# Fitting a minibinder to a CdiI immunity protein

How does a small helical protein cover a greasy patch that is bordered by charge? This site on a CdiI immunity protein domain-containing protein from Pseudomonadota sets phenylalanines, leucines and isoleucines among several acidic side chains and an arginine. Burying the nonpolar groups is favorable, but taking water away from the charges has a cost.

The target sequence is: MSNDRFDQELFQRIDEVLLYHWDPDGIARDPVEREHYASFVPEIFSALLDDADGQRVMEILLLLETEFLGLSPRPSHARRVADILVDWRAVLEHKYTGASSY

The starting minibinder, 93 residues long, is: SMSAKEKIEALARMLDSKAKNASSSERFIASLKRFIEFVKSLSNSDLEVKREIYPALVEVLEALEEVSEEHKEEIEELKEELEELKERLYEEA

A model of the two together, with the target as the first chain:
């Protein structure tokens, strides 16, 4: 019922976190292309919903850094970004599903 | 942890999504090159996965060739890389 609003806000938060917290290409200070990481958002969304502790999200971020972007992996940074996303999922779950069932 | 198949499938979905957006062809071609290198680096135990993804890689390169005159030389290089992959896929079966 409220899943559409949950999905929309979670997609938006993932897009913002990838641009402003992950940002492996370093474009956040002058984001000429705000959609720079947008093609990754659906994959992160699916992984975030499938794995409670964000392990799959972290693995995808590392995979993207090395095999898509050709950069050196930064595991502790990827872990930190995954933790931010897990926190957003929990906040939004409480906001939309917990509140409506109470 | 992600298996080789899961990594290939995730990367392929993100490549497909990026190809459909109006982003820079240069960045997409670089990412495609990295993906082909990753597929080539996998062990022979992943041969079935490589055979499944090979036709999709050919289709992506053919589509790029139709829309990217600017990057024609890079696309030809990638086609040569795929031919090398194809030969290994069928000689080691």
């Amino acid at each position: 019922m409220s899943n559409d609003r949950f999905d929309q806000e979670l997609f938006q938060r993932i897009d913002e976190v990838l641009l402003y917290h992950w940002d492996p290409d370093g474009i956040a200070r002058d984001p000429v292309e705000r959609e720079h990481y947008a093609s990754f958002v659906p994959e992160i969304f699916s992984a975030l919903l499938d794995d409670a502790d964000g392990q799959r999200v972290m693995e995808i971020l590392l995979l993207l850094e090395t095999e898509f972007l050709g950069l050196s992996p930064r595991p502790s940074h990827a872990r930190r970004v995954a933790d931010i996303l897990v926190d957003w999922r929990a906040v939004l779950e409480h906001k939309y599903t917990g509140a409506s069932s109470y | 942890s992600m298996s080789a198949k899961e990594k290939i499938e995730a990367l392929a979905r993100m490549l497909d999504s990026k190809a459909k957006n109006a982003s820079s062809s240069e960045r997409f071609i670089a990412s495609l090159k990295r993906f082909i290198e990753f597929v080539k680096s996998l062990s022979n135990s992943d041969l079935e996965v490589k055979r499944e993804i090979y036709p999709a890689l050919v289709e992506v390169l053919e589509a790029l060739e139709e829309v990217s005159e600017e990057h024609k030389e890079e696309i030809e290089e990638l086609k040569e890389e795929l031919e090398e992959l194809k030969e290994r896929l069928y000689e080691e079966a």

All structures and binding outcomes here are computed predictions, not measurements.

At the start, the binder's first helix lies across target F40, L63, L64 and F68, with salt bridges to target R56 and E43, while its second helix meets the stretch around target E67 and F68. Each mutant is compared with the parent sequence, meaning the best design so far. Residues belong to the binder unless marked as the target's.

## 1. M2->R

Does M2->R increase predicted binding, decrease it or leave it unchanged? It decreases it greatly. M2, in the loop before helix 1, rests against target R56, E59 and I60 and makes a backbone hydrogen bond with that glutamate. The mutant has no reliable bound arrangement to inspect, but a positive charge plausibly sits badly beside target R56 and I60. The parent sequence stays.

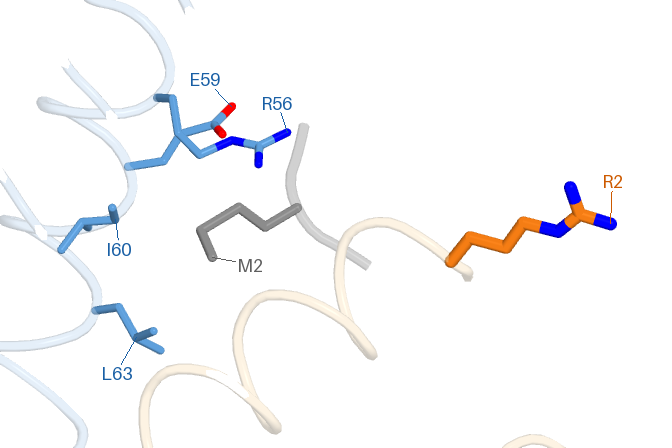
M2->R is laid onto the earlier pose near target R56, E59, I60 and L63, with the old side chain gray, the new one orange and target residues blue. Dashes in these pictures mark polar contacts in a single prediction; some don't hold up in repeat predictions, and the text doesn't count them.

## 2. R34->N

Should we expect a gain, a loss or no change from R34->N? A gain. In helix 2, R34 lies against target E67 and G70, whereas N34 hydrogen-bonds to the backbone of target F68. A short amide may suit this exposed backbone better than a long, flexible cation does. N34 is carried forward.

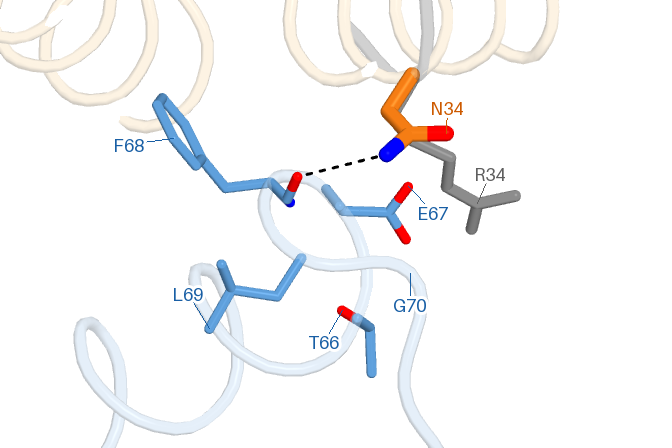
R34->N is shown with target residues T66 through G70.

## 3. E6->K/K7->M/R13->N/L15->M

Is E6->K/K7->M/R13->N/L15->M likely to reinforce the modelled interaction? No, it likely undermines it severely. In the parent sequence, E6 pairs with target R56 and R13 with target E43, while K7 touches target L63 and L15 touches target F68. The mutant cannot be placed with confidence. Removing both salt bridges and setting lysine opposite arginine is a reasonable suspect, though no single mutation can be blamed. None is kept.

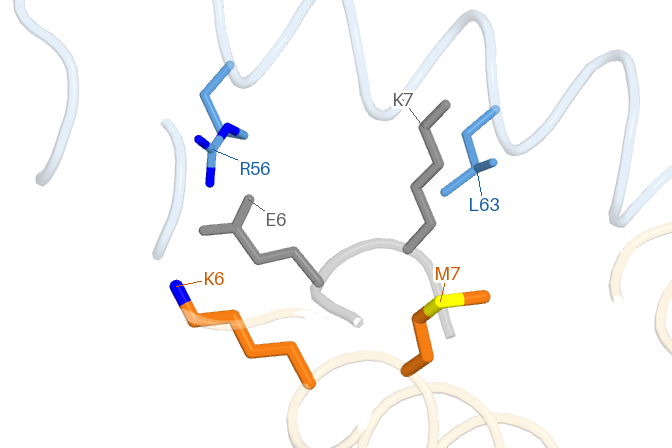
E6->K/K7->M is laid onto the earlier pose beside target R56 and L63.

## 4. K7->R/A10->L/M14->L/F38->M

Is the K7->R/A10->L/M14->L/F38->M mutant predicted to be the better binder? No, it is predicted to be far worse. All four original residues touch the target: K7 at target L63, A10 at target E43, M14 at target F40, E43 and L64, and F38 at target E67. Reshaping so much of the face may spoil the fit, but no trustworthy complex emerges to show where. The mutant is dropped.

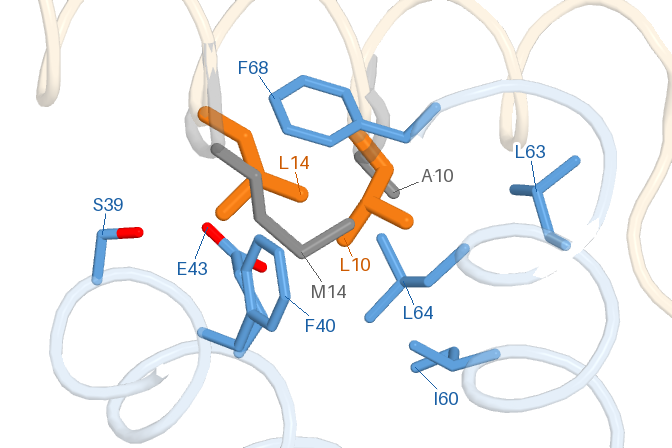
A10->L/M14->L is shown with target residues including F40, E43, L63 and L64.

## 5. L15->A/I75->L

If we make L15->A/I75->L, do we lose predicted affinity? No, we gain it. A15 still touches target F68, and position 75, in helix 4, has no lasting target contact either way. K18 leaves target F68, but F28 now meets that residue, S31 hydrogen-bonds to its backbone, and M2 regains its backbone bond with target E59. The smaller alanine may let helix 2 settle closer, although L75 could also contribute. Both join the parent sequence.

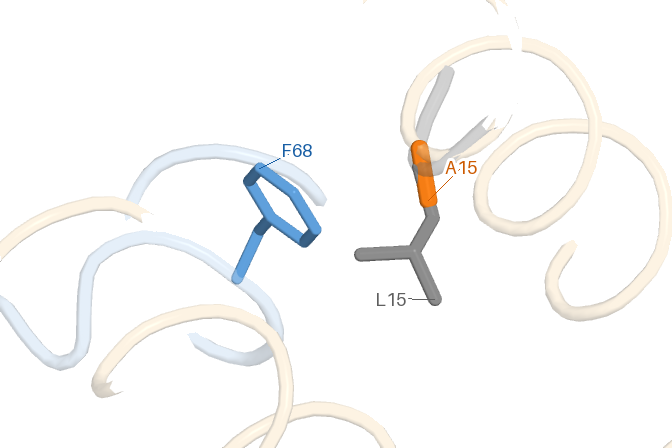
L15->A is shown beside target F68.

## 6. S68->E

How would you classify predicted binding after S68->E: increased, decreased or unchanged? Decreased. This binder loop position holds no steady contact with the target as either residue, so contacts do not explain the loss. Serine stays.

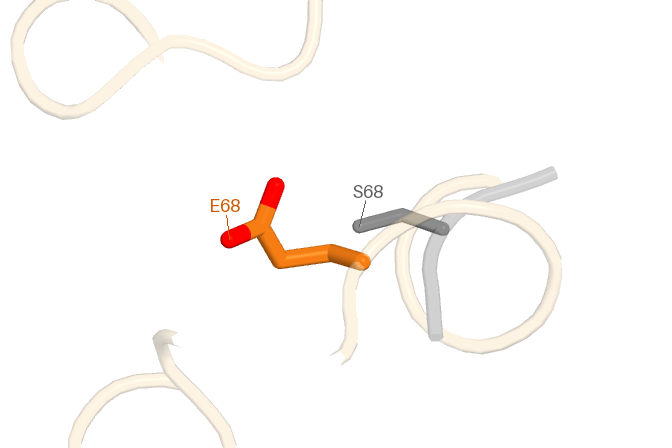
S68->E is shown with no target residue near enough to draw.

## 7. M2->L/A10->I/M14->V/V58->E

Is a gain, a loss or no change predicted from M2->L/A10->I/M14->V/V58->E? A gain. L2 keeps methionine's contacts and adds target R56. Where A10 touches only target E43, I10 also reaches target I60 and L63. M14 spans target F40, E43, I60 and L64, while the shorter V14 sits against target F40 and F68. Position 58, in helix 3, stays out of contact.

Nearby, R13 now leans on target E43, and K18 replaces A15 against target F68. A larger side chain at 10 and a smaller one at 14 may match the nonpolar surface better, but the credit belongs to the set. All four are carried forward.

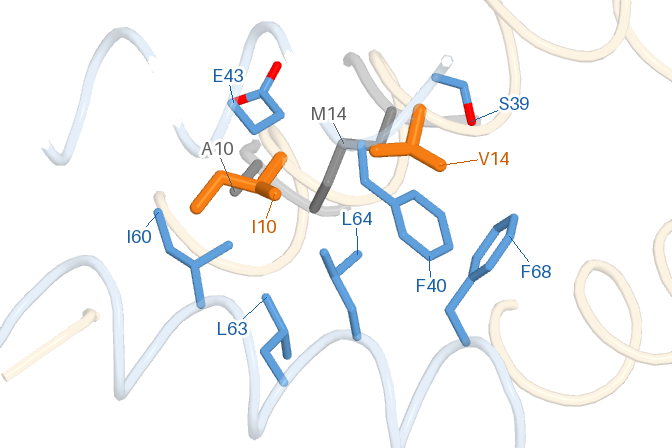
A10->I/M14->V is shown with target residues including F40, E43, I60, L63 and F68.

## 8. L2->E/R13->K/K18->H

Is the computed interaction likely to be strengthened by L2->E/R13->K/K18->H? No, it is likely much weakened, and the binder finds no dependable position. E2 would put an acid beside target E59, and K13 may not reproduce arginine's pairing with target E43. H18 replaces a lysine that hydrogen-bonds to the backbone of target H36 and touches target S39, F40 and F68. Any of these could matter, and none is retained.

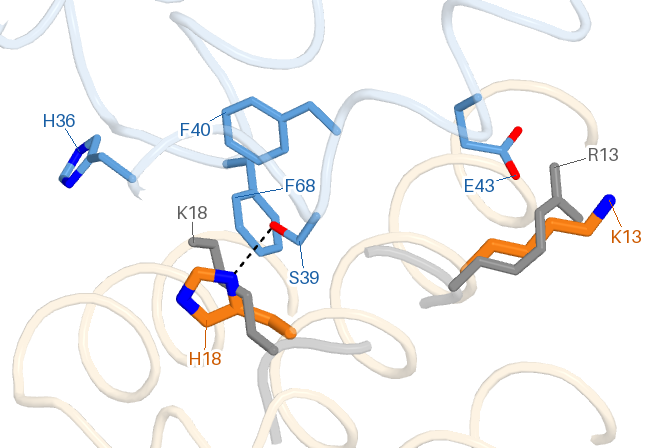
R13->K/K18->H is shown with target H36, S39, F40, E43 and F68.

## 9. K79->M

Does K79->M give the better predicted binder? No, a comparable one. Neither lysine nor methionine at this helix 4 position engages the target consistently, which fits the neutral result. The parent sequence keeps K79.

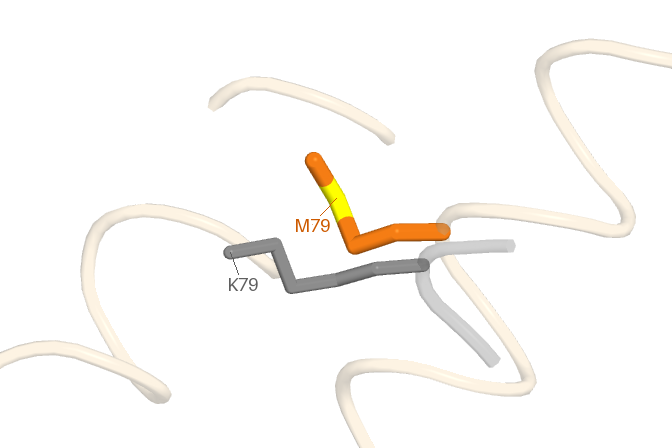
K79->M is shown with no target residue in drawing range.

## 10. F28->Y

If we make F28->Y, do we lose affinity? Yes, predicted affinity falls. F28 in helix 2 rests against target F68, but Y28 has no stable target partner. The contact of L2 with target R56 also goes, as does a backbone-to-backbone hydrogen bond between F35 and target E67. The added hydroxyl may be awkward to accommodate and shift the helix. F28 stays.

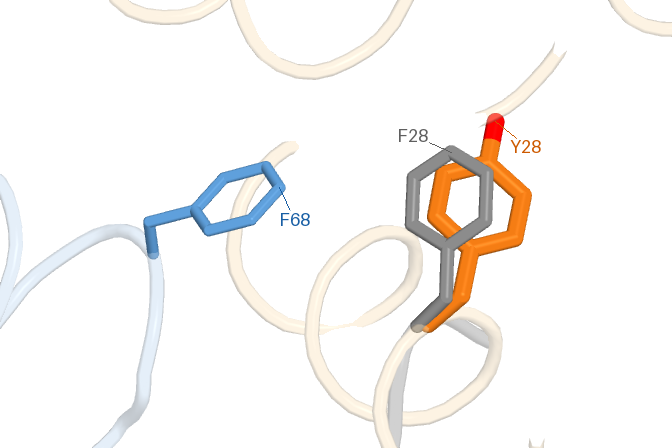
F28->Y is shown beside target F68.

## 11. L2->R/A15->V/S17->T/N34->M

Is modelled binding increased, decreased or unchanged by L2->R/A15->V/S17->T/N34->M? Sharply decreased, with no convincing bound structure. Arginine at position 2 is already harmful alone in the first mutant, and methionine's side chain cannot replace the hydrogen bond from N34 to the backbone of target F68. The other mutations add branching where A15 grazes target F68 and S17 meets target S39. Their separate effects are unknown, and the set is discarded.

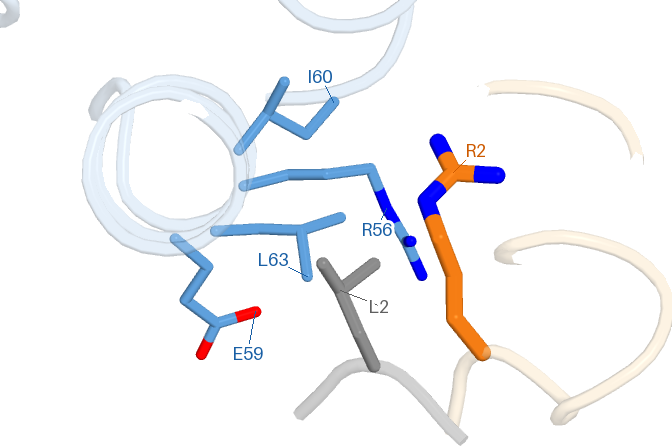
L2->R is laid onto the earlier pose near target R56, E59, I60 and L63.

## 12. L2->M

Gain, loss or no change in predicted binding from L2->M? Loss. Methionine still touches target E59 and I60, but trades target R56 for target L63 and lacks the backbone hydrogen bond. F28 and F35 also lose their target contacts. New contacts from L11 to target E67 and from S17 to target S39 apparently do not compensate. This reversal isolates leucine's advantage, perhaps a better seating of the loop, and L2 remains.

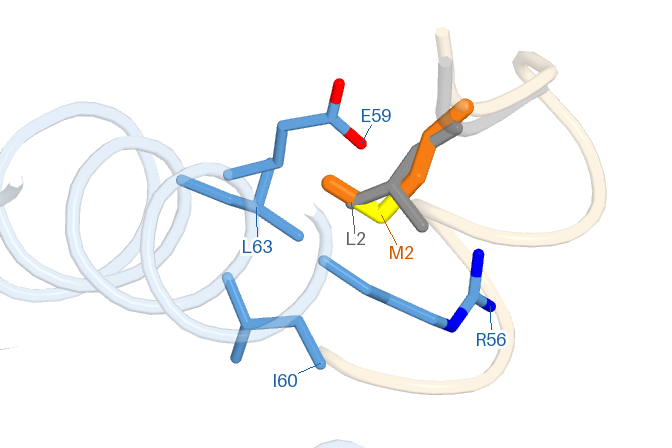
L2->M is shown with target R56, E59, I60 and L63.

## 13. V14->Y

Is V14->Y likely to reinforce the interaction? No, it is predicted to undermine it badly. Valine sits against target F40 and F68. Tyrosine touches target S39, F40, E43 and L64 and even hydrogen-bonds to the backbone of target F40. Yet R13 loses its packing against target E43, N34 its packing against target F68, and F35 its backbone bond. The rigid ring probably wins its own contacts by displacing its neighbors. V14 stays.

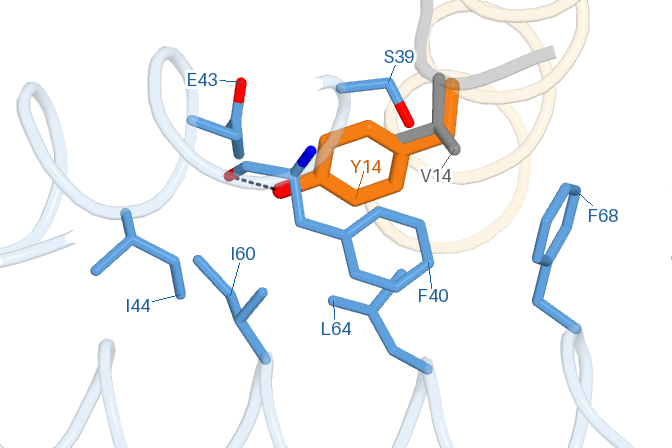
V14->Y is shown with target residues including S39, F40, E43, L64 and F68.

## 14. S17->N/F28->W/E91->A/E92->S

Is S17->N/F28->W/E91->A/E92->S predicted to bind better? No, far worse. N17 touches target S39 as serine does, and loop positions 91 and 92 stay off the interface. W28, like tyrosine before it, loses target F68. L2 picks up target L63, but K18 leaves target F68 and the F35 backbone bond disappears. The larger ring at 28 is a plausible cause, though not an isolated one. The parent sequence stands.

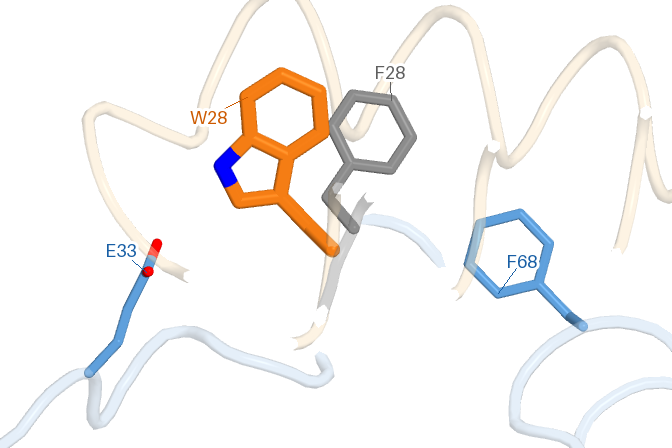
F28->W is shown with target E33 and F68.

## 15. E6->I/R13->V

Does making E6->I/R13->V cost us affinity? Yes, predicted affinity falls steeply, and the binder's placement becomes uncertain. Neither nonpolar replacement can form the salt bridges to target R56 and E43. As in the third mutant, both bridges go together, suggesting that at least one matters without telling us which. Both charged residues stay.

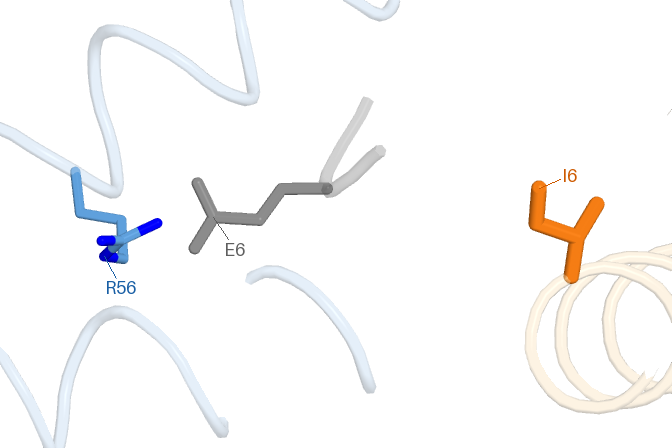
E6->I is laid onto the earlier pose beside target R56.

## 16. A22->Y/I36->V/V39->L

Does A22->Y/I36->V/V39->L leave predicted binding increased, decreased or unchanged? Increased. Loop position 22 and helix 2 positions 36 and 39 make no sustained target contact before or after. Elsewhere, L2 leaves target R56, K18 leaves target S39, and F35 loses its backbone bond with target E67, so those contacts appear dispensable. The contacts do not explain the gain, which might arise within the binder's own fold. All three mutations are carried forward.

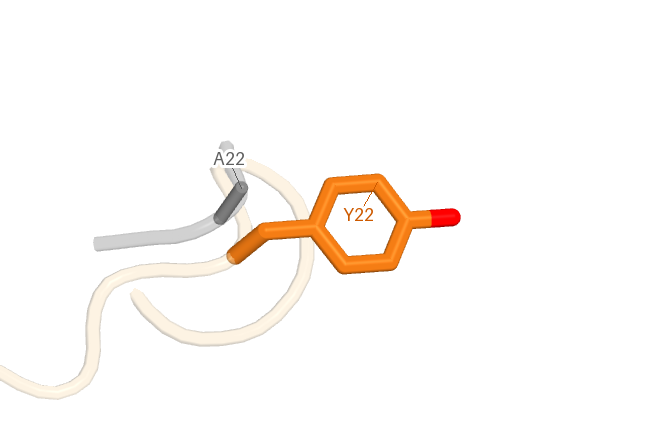
A22->Y is shown with no target residue close enough to include.

## 17. S25->T

Do we expect gain, loss or no change from S25->T? Gain. Neither residue holds on to the target, but nearby S23 acquires a hydrogen bond to target E33, while K18 and F28 let go of target F68. Threonine's extra methyl group in helix 2 may reposition the preceding loop. T25 enters the parent sequence.

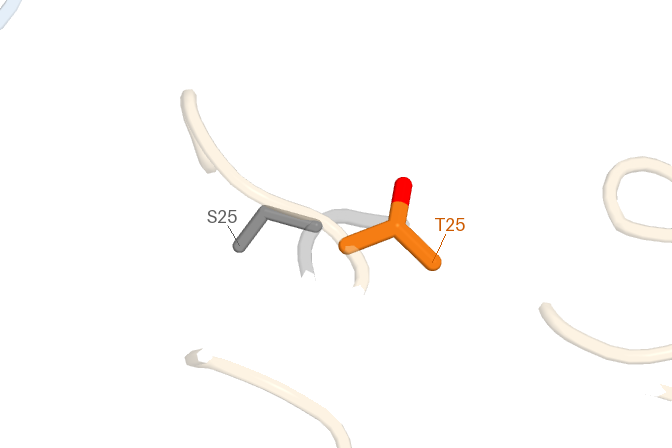
S25->T is shown without target residues, none being near enough.

## 18. R27->N

Is R27->N likely to reinforce the modelled interaction? No, it likely leaves it about as it is. R27 forms a salt bridge with target D25, whereas N27 has no regular partner. Perhaps this ion pair gains little over letting water surround both charges. The parent sequence retains R27.

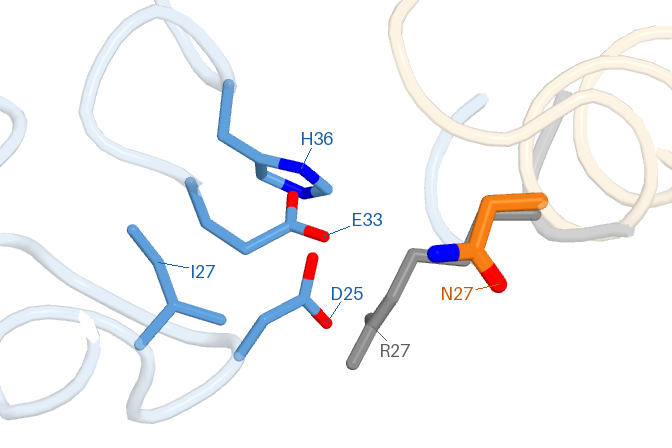
R27->N is shown with target D25, I27, E33 and H36.

## 19. L11->A/S23->P/D46->S/E83->R

Is the L11->A/S23->P/D46->S/E83->R mutant predicted to be the better binder? No, it is predicted to be much worse. L11 spans target L63 and F68, but alanine reaches only the latter, and P23 loses serine's hydrogen bond to target E33. Positions 46 and 83 remain out of contact. A15 gains target F68, and K18 gains target F40 and a hydrogen bond to target S39. The losses at 11 and 23 plausibly outweigh these additions, and none of the mutations is kept.

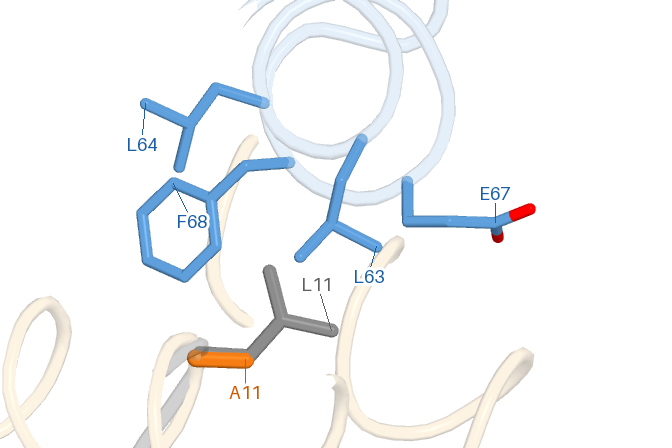
L11->A is shown with target L63, L64, E67 and F68.

## What this target asks of a binder

The best design is mutant 17, predicted to bind far better than the start, with a confidently modelled interface. It carries M2->L/A10->I/M14->V/L15->A/A22->Y/S25->T/R34->N/I36->V/V39->L/V58->E/I75->L.

Its sequence is: SLSAKEKIEILARVADSKAKNYSSTERFIASLKNFVEFLKSLSNSDLEVKREIYPALEEVLEALEEVSEEHKEELEELKEELEELKERLYEEA

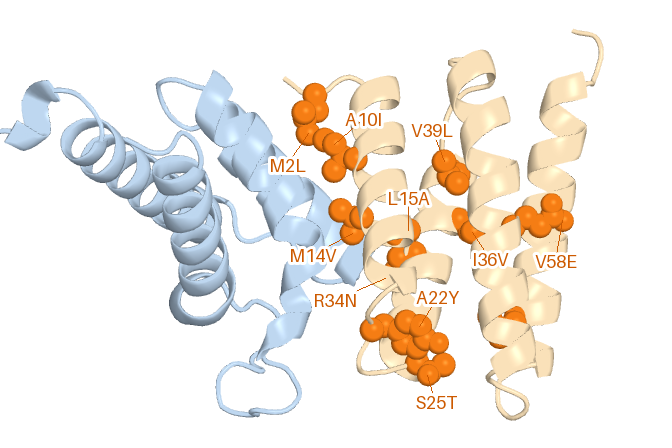
The final complex shows the target in pale blue and the binder in pale orange, with side chains that differ from the start as orange spheres.

The predictions favor a strip of branched aliphatic side chains, with L2 and I10 over target I60, I10 and L11 over target L63, and V14 against target F40, L64 and F68. They favor complementary charges beside that strip, E6 for target R56 and R13 for target E43, while the bridge from R27 appears optional. Short polar residues complete the favored interface, with S31 and N34 bonding to the backbone of target F68 and S23 to target E33.

The predictions argue against charge at position 2, most clearly arginine, against tyrosine at 14, against enlarging F28, and against removing both helix 1 salt bridges. They also respond to mutations outside the contact surface, so each side chain is best judged by how the whole interface settles around it.